# Nanobody substitutions at a helix-and-loop surface of an XRE regulator

A protein surface that mixes nonpolar side chains, exposed backbone and charged groups poses a chemical problem: a binder must cover the nonpolar parts while giving partners to the polar groups it buries. The target here was such a surface on an XRE-family transcriptional regulator from Haliangium ochraceum.

Target sequence: MSRELATTIGNAVRDGRKAFGLTQEQAAERLDICVDYYGRVERGIAIPSVSMLRRLAVAFGLDGNVLLGLSDADLDTSA

Starting nanobody: QVQLVESGGGSVQPGESLRLSCQASGRASSINVMAWYRQAPGKQRELVARINRVGLTNYGDSAWGRFTISRDNTRNTVYLQMTSLNVEDTAVYYCNGIKFGTGGESGIEEYWGRGTQVTVSS

Folding the sequences together gives this model.
């Protein structure tokens, strides 16, 4: 569970960085965090805090559902 | 299934300005990053500018200080305001869009427009 979520978050963050054309060092600089920590987030080794997740989403304009890997099926609670 | 259509290209003289538009249609509201690239004859395509859906921008070296990218999310349109144009800016300008995957799958969907010609000559 937590490893799958960490990997999902890491993949979404990496996609966001790459789509914006940044290196890991550049992304870490924009977020004012250590590049080593940033890299661990991308690799799914570190799970960001809720506050850090929000900062990542804002920095790359990511939808929360993209970050958390939630599909329409995951969110459909009818009946 | 997103379609990108560029417009606003044309011929201008050095020093003049031009505004390009790129309209996204289809399932375009989920496009995160929109960008302009350009390709001159015999050269590799190069980044001009990127903008994400919250308005953050990233400019290529050739555009810095002279070009401004902007975006209207309600119309799914991205703009490139080009000023102080010179002959080196002559190229086909391509609109690019990137959507991110959901449901735990890594990946992106990348879309390209057909391009619009910009020609700068006296």
């Amino acid at each position: 569970m937590s490893r799958e979520l960490a990997t999902t978050i890491g993949n979404a963050v990496r996609d966001g960085r790459k789509a914006f054309g940044l290196t890991q060092e550049q992304a870490a600089e924009r977020l004012d965090i250590c590049v080593d920590y940033y890299g661990r987030v991308e690799r799914g080794i570190a799970i960001p805090s809720v506050s850090m997740l929000r900062r990542l989403a804002v920095a790359f304009g990511l939808d929360g559902n993209v970050l958390l890997g939630l599909s329409d099926a995951d969110l459909d609670t009818s009946a | 299934q997103v379609q990108l259509v560029e417009s606003g290209g044309g011929s201008v003289q050095p020093g003049e300005s031009l505004r390009l538009s790129c309209q996204a249609s289809g399932r375009a509201s989920s496009i995160n990053v929109m960008a302009w690239y350009r390709q001159a004859p015999g050269k590799q395509r190069e980044l001009v500018a990127r903008i994400n859906r919250v308005g953050l921008t990233n400019y290529g070296d050739s555009a810095w200080g002279r070009f401004t990218i902007s975006r209207d999310n309600t119309r799914n349109t991205v703009y490139l305001q080009m000023t102080s144009l010179n002959v080196e800016d002559t190229a086909v300008y391509y609109c690019n869009g990137i959507k991110f995957g959901t449901g735990g799958e890594s990946g992106i969907e990348e879309y390209w427009g057909r391009g619009t010609q910009v020609t700068v000559s006296s």

All structures and effects on binding were computed, not measured, with outcomes reflecting how a prediction rated each interface. Numbering ran sequentially along each chain rather than by an antibody scheme, and all substitutions were in the binder. Each design was built on, and compared with, the best design so far, initially the starting nanobody, which had no reliable pose on the target.

## The CDR loops

Design 1 combined p.Val54Tyr and p.Asn58Tyr in CDR2 with p.Gly103Leu in CDR3, positions with no established contacts. It ranked level with the start and was set aside. Tyr54 lay against target Ala57, Val58, Gly61 and Leu62, hydrogen-bonding to the Leu62 backbone, while Tyr58 met target Phe20 and Leu103 met target Ser71. These contacts brought no net predicted benefit.

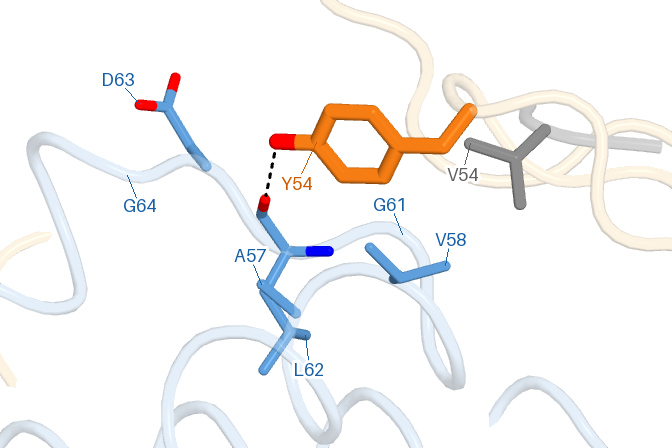
The p.Val54Tyr substitution near target Ala57, Val58, Gly61 and Leu62, with the old side chain gray, the new one orange and target residues blue. Throughout, dashed lines are the polar contacts of just the one model drawn; a bond that most other predictions lack is treated as absent in the text.

Design 2 introduced p.Gly104Ser and p.Ile108Arg in CDR3, again without known contacts. Its rank was essentially unchanged, and it was not kept. The pose remained uncertain.

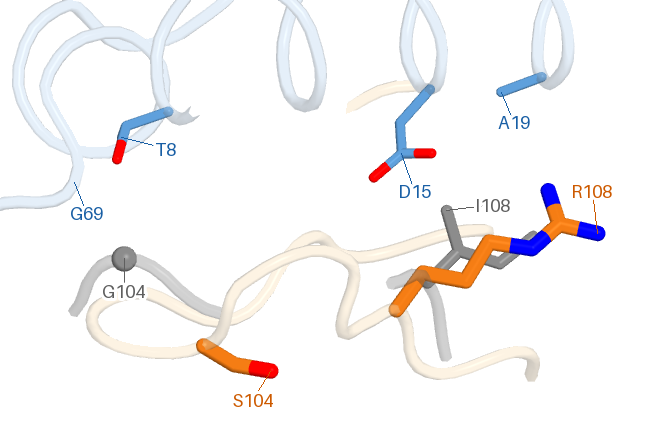
The p.Ile108Arg and p.Gly104Ser substitutions, with target Thr8, Asp15, Ala19 and Gly69.

Design 3 altered all three of the still unplaced loops through p.Asn32Thr, p.Arg53Thr, p.Gly103Arg and p.Gly104Arg. It came out behind in the prediction and was dropped. No dependable pose emerged to explain why.

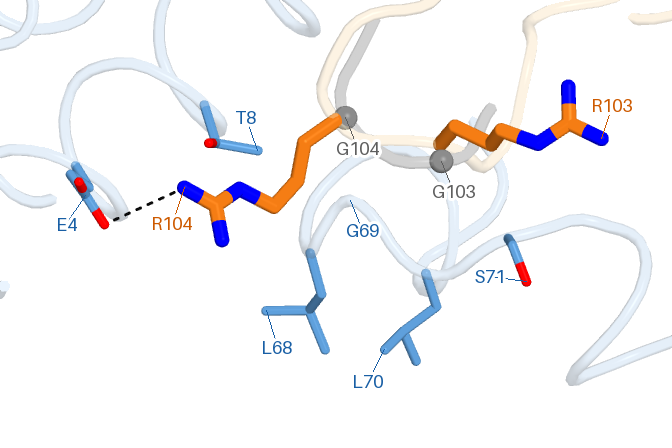
The p.Gly103Arg and p.Gly104Arg substitutions near target Glu4, Thr8 and Leu68 to Ser71.

Design 4 carried only p.Asn52Thr, at a CDR2 position with no defined partner. It was inferior by the score and was discarded. Its placement was likewise unresolved, leaving the cause unknown.

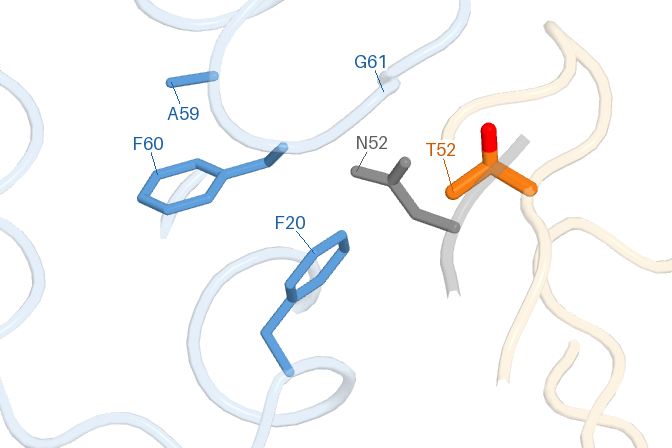
The p.Asn52Thr substitution beside target Phe20, Ala59, Phe60 and Gly61.

Design 5 joined p.Val54Phe and p.Leu56Lys in CDR2 to p.Phe100Tyr in CDR3, none with assigned contacts. It ranked higher and became the best design so far. Phe54 covered target Ala57, Val58 and Gly61, and Lys56 rested on target Phe20 and Val58. Tyr100 lay across target Gly16, Ala19, Gly61 and Leu62 and hydrogen-bonded to the target Phe60 backbone. Glycine and alanine allow rings to approach the main chain, which may have favored this arrangement, although no substitution could be credited individually.

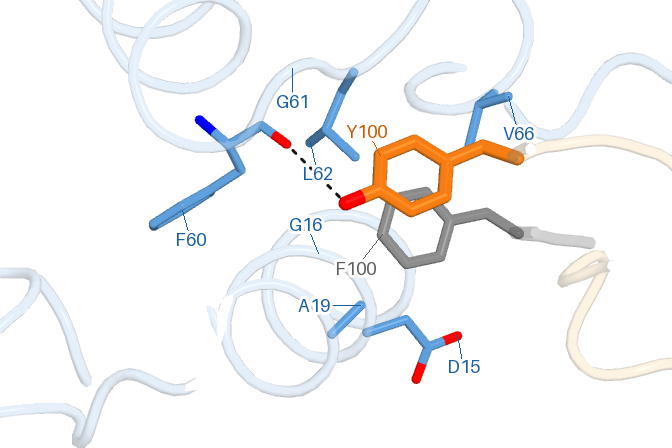
The p.Phe100Tyr substitution among target Gly16, Ala19, Phe60, Gly61 and Leu62.

## The surface around target Phe20

In design 6, p.Arg50His replaced a CDR2 arginine that packed against target Phe20 and hydrogen-bonded to the backbone of target Ala19 and Phe20. The design ranked far lower and was rejected. It had no reliable pose, plausibly because histidine lacked the reach to maintain those contacts.

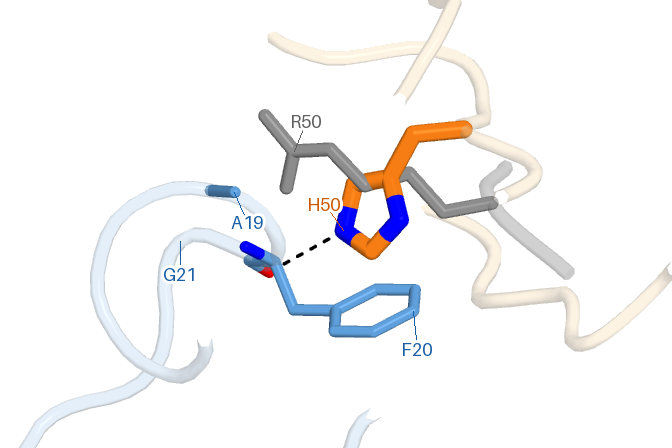
The p.Arg50His substitution beside target Ala19, Phe20 and Gly21.

Design 7 comprised p.Asn32Thr, p.Val33Ala, p.Lys56Arg and p.Asn58Gln. In CDR1, Asn32 had hydrogen-bonded to target Asp63 and the Gly61 backbone. Binder Val33, Lys56 and Asn58 had all contacted target Phe20, with Lys56 also meeting target Val58 and Asn58 bonding to the Phe20 backbone. The combination came out behind and was dropped. The pose became uncertain, perhaps because several fitted contacts were disturbed at once.

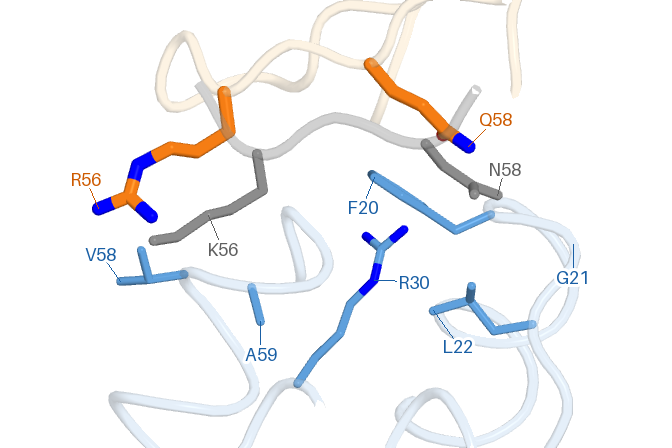
The p.Asn58Gln and p.Lys56Arg substitutions near target Phe20, Arg30, Val58 and Ala59.

## CDR3 and the edges of the site

Design 8 made p.Gly101Leu where the glycine had only grazed target Val66. It was superior by the score and was carried forward. Leu101 also made only marginal contact, but binder Thr102 now packed against target Val66. Replacing a flexible glycine may have steadied the loop.

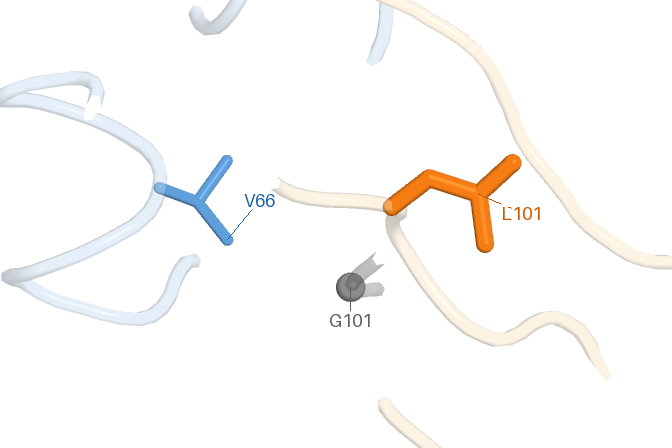
The p.Gly101Leu substitution near target Val66.

Design 9 tested p.Ile108Leu, at a residue without persistent target contact. The prediction showed no clear difference, so design 8 stood. Leu108 brushed target Ala19 and binder Asn58 gained a hydrogen bond to the target Gly21 backbone, apparently to little effect.

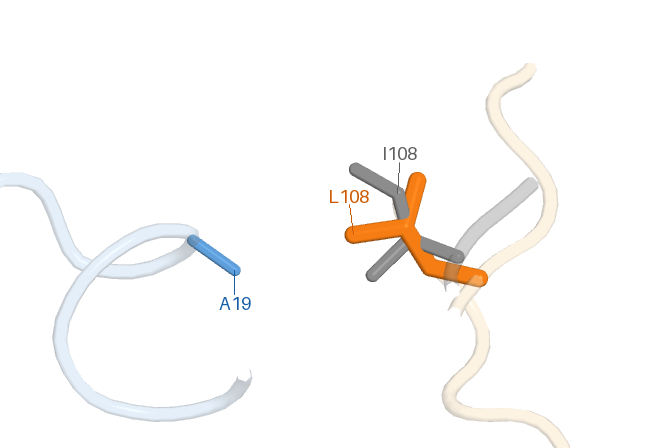
The p.Ile108Leu substitution near target Ala19.

Design 10 combined p.Ser29Phe, p.Asn52Thr, p.Arg53Leu and p.Glu105Arg. Ser29 in CDR1 and Glu105 in CDR3 had lacked stable contacts. Asn52 had packed against target Phe20, Phe60 and Gly61 and bonded to the backbone of target Val58 and Ala59. Arg53 had contacted target Gly61 and formed a salt bridge with target Asp63. The design came out far ahead and replaced design 8.

Thr52 retained only the contact with target Gly61, Leu53 skimmed target Gly61 and Asp63, and Phe29 and Arg105 had no steady partners. Binder Arg50 lost its backbone bonds, and Lys56 left target Phe20. However, Phe54 reached target Leu62, Tyr100 reached target Asp15, and Gly103 formed a main-chain hydrogen bond with target Leu70. Giving up polar contacts in CDR2 may have allowed a better overall fit. Since p.Asn52Thr alone had ranked lower in the starting nanobody, any benefit from it depended on context.

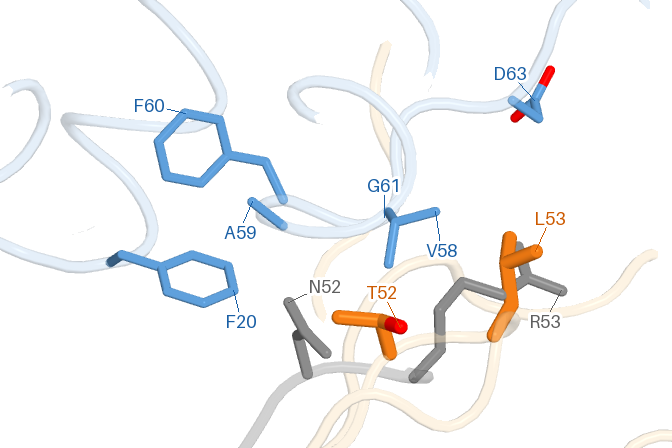
The p.Asn52Thr and p.Arg53Leu substitutions near target Phe20, Val58 to Gly61 and Asp63.

Design 11 introduced p.Thr102Asp, where the threonine had rested on target Asn65 and Val66. It ranked about equally and was not retained. Asp102 preserved both contacts and added target Ser71, while binder Ile98 met target Ala19. The position appeared to tolerate either small polar residue.

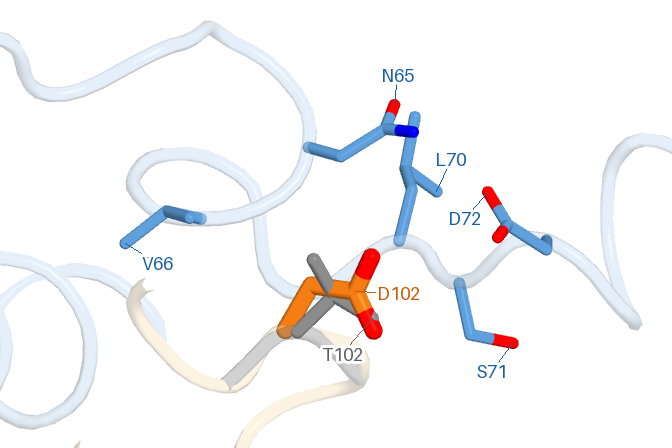
The p.Thr102Asp substitution near target Asn65, Val66, Ser71 and Asp72.

Design 12 paired p.Asn58Asp with p.Ile108Leu. Binder Asn58 by then hydrogen-bonded to target Arg30, and Ile108 lightly touched target Asp15. The pair was superior by the score and was adopted. Asp58 formed a salt bridge with target Arg30, Leu108 grazed target Asp15 and Ala19, and binder Ile98 and Tyr100 packed against that alanine. The charge pair was the likelier cause, given the neutral result of p.Ile108Leu in design 9, but it was not isolated.

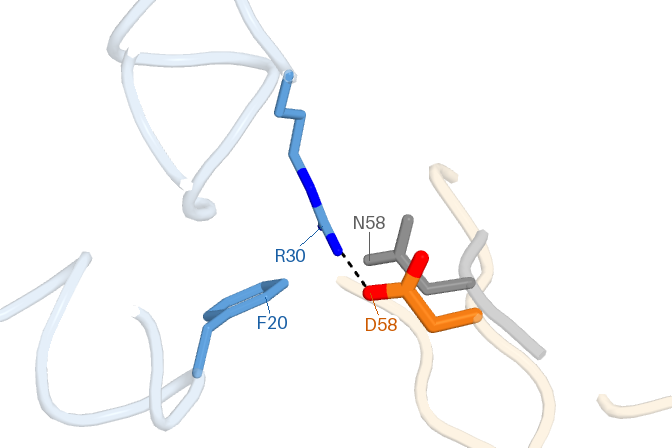
The p.Asn58Asp substitution beside target Phe20 and Arg30.

## Contacts across the binding face

In design 13, p.Val33Tyr enlarged a CDR1 residue that sat against target Phe20. The result was far inferior by the score and was discarded. Tyr33 contacted target Ala19 and Phe20 and bonded to the Ala19 backbone, and binder Ser106 gained a hydrogen bond to target Asp15. However, binder Ile98 lost target Ala19, and both the Lys99 salt bridge and Thr102 packing with target Asp72 disappeared. The larger ring probably displaced CDR3.

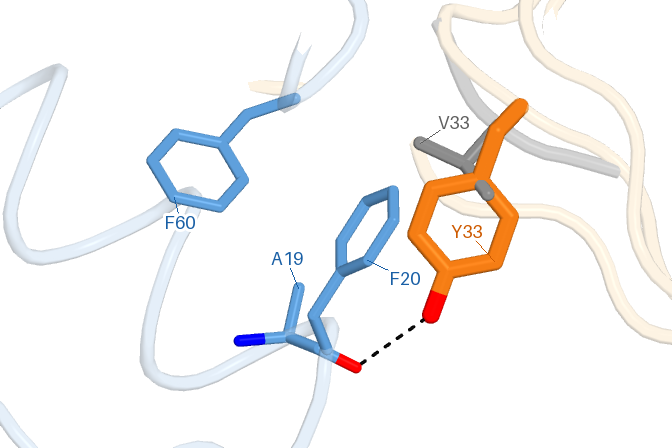
The p.Val33Tyr substitution near target Ala19, Phe20 and Phe60.

Design 14 contained p.Asp58Asn, p.Gly104Asn, p.Ser106Leu and p.Gly107Phe. Asp58 had paired with target Arg30, and Gly104 had brushed target Thr8 and Gly69. Ser106 had packed against target Asn11, and the Gly107 backbone had bonded to target Asp15. This design fell far behind and was dropped. No credible pose remained; the lost charge, a crowded CDR3 or both could have been responsible.

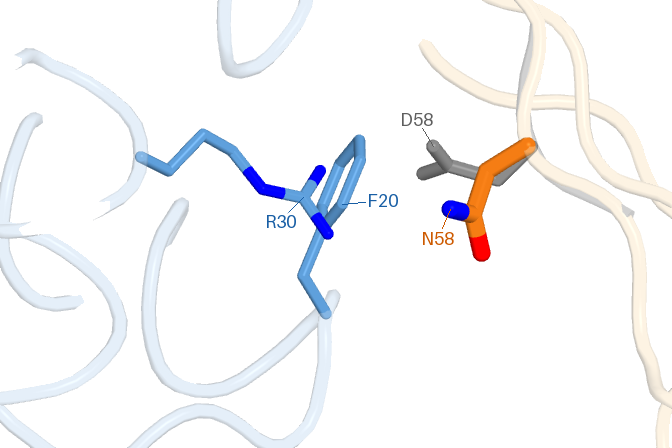
The p.Asp58Asn substitution, overlaid on the earlier design's pose, with target Phe20 and Arg30.

Design 15 restored starting residues through p.Thr52Asn, p.Leu53Arg, p.Asp58Asn and p.Leu108Ile. Thr52 had contacted target Gly61 and Asp58 had paired with target Arg30, while Leu53 had grazed target Gly61 and Asp63, and Leu108 target Asp15 and Ala19. It ranked much lower and was not kept.

The earlier CDR2 network returned, including the backbone bonds made by Arg50 and Asn52 and the Arg53 salt bridge to target Asp63. Binder Asn58 moved to target Phe20, and Ile108 lost contact. Phe54 lost target Leu62, Tyr100 lost target Asp15, and Lys99 lost target Asp72. The restored network thus seemed to compete with a better fit elsewhere, which Phe29 and Arg105 were insufficient to preserve.

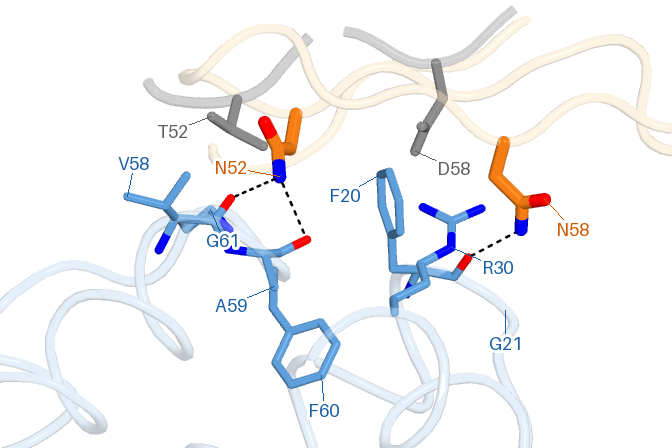
The p.Thr52Asn and p.Asp58Asn substitutions near target Phe20, Arg30 and Val58 to Gly61.

Design 16 made p.Tyr100Lys. The tyrosine had spanned target Asp15, Gly16, Ala19, Gly61, Leu62 and Val66 and bonded to the target Phe60 backbone. The variant came out far behind and was rejected. It could not be placed reliably, probably because a flexible, charged chain could not replace a broad ring on this largely nonpolar patch.

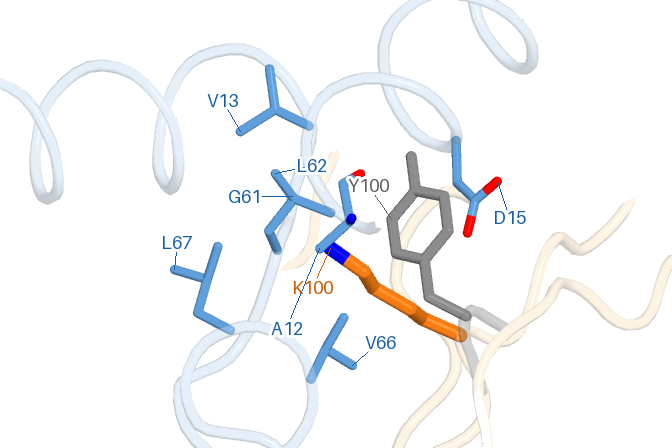
The p.Tyr100Lys substitution, overlaid on the earlier design's pose, with target Asp15, Gly61, Leu62 and Val66.

## The interface as a whole

Design 12, which accumulated the substitutions of designs 5, 8 and 10 along with its own, was the overall best. It ranked far above the start and had a confidently predicted interface.

Final nanobody: QVQLVESGGGSVQPGESLRLSCQASGRAFSINVMAWYRQAPGKQRELVARITLFGKTDYGDSAWGRFTISRDNTRNTVYLQMTSLNVEDTAVYYCNGIKYLTGGRSGLEEYWGRGTQVTVSS

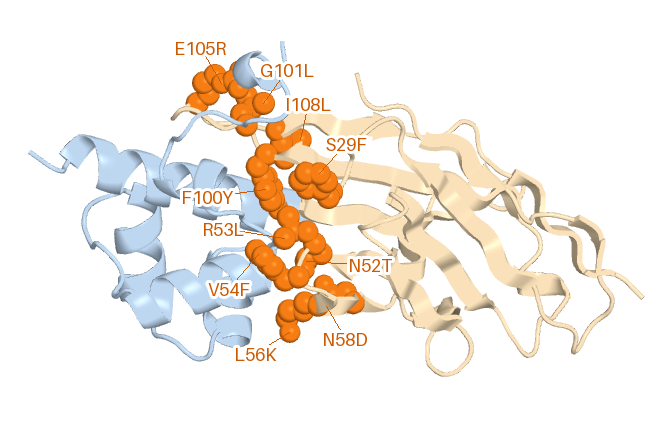
The final complex, with the target pale blue, the binder pale orange and side chains differing from the start as orange spheres.

The predictions favored tyrosine at binder position 100, covering the patch around target Gly16, Ala19 and Leu62, and a long arginine at 50 with a compact valine at 33 against target Phe20. Leucine was preferred to glycine at 101. Other favored residues had support only in combination: Phe54 and Lys56 over target Val58, Thr52 and Leu53 near target Gly61, and an acidic residue at 58 opposite target Arg30. Binder Asn32 and Lys99 supplied polar partners for target Asp63 and Asp72, while the Gly103 and Gly107 backbones bonded to target Leu70 and Asp15.

The predictions disfavored lysine at 100, histidine at 50, tyrosine at 33, and the sets of substitutions that removed Asp58 while enlarging small CDR3 residues or restoring Asn52 and Arg53. Added hydrogen bonds were not favored when they came at the expense of the fit of CDR3.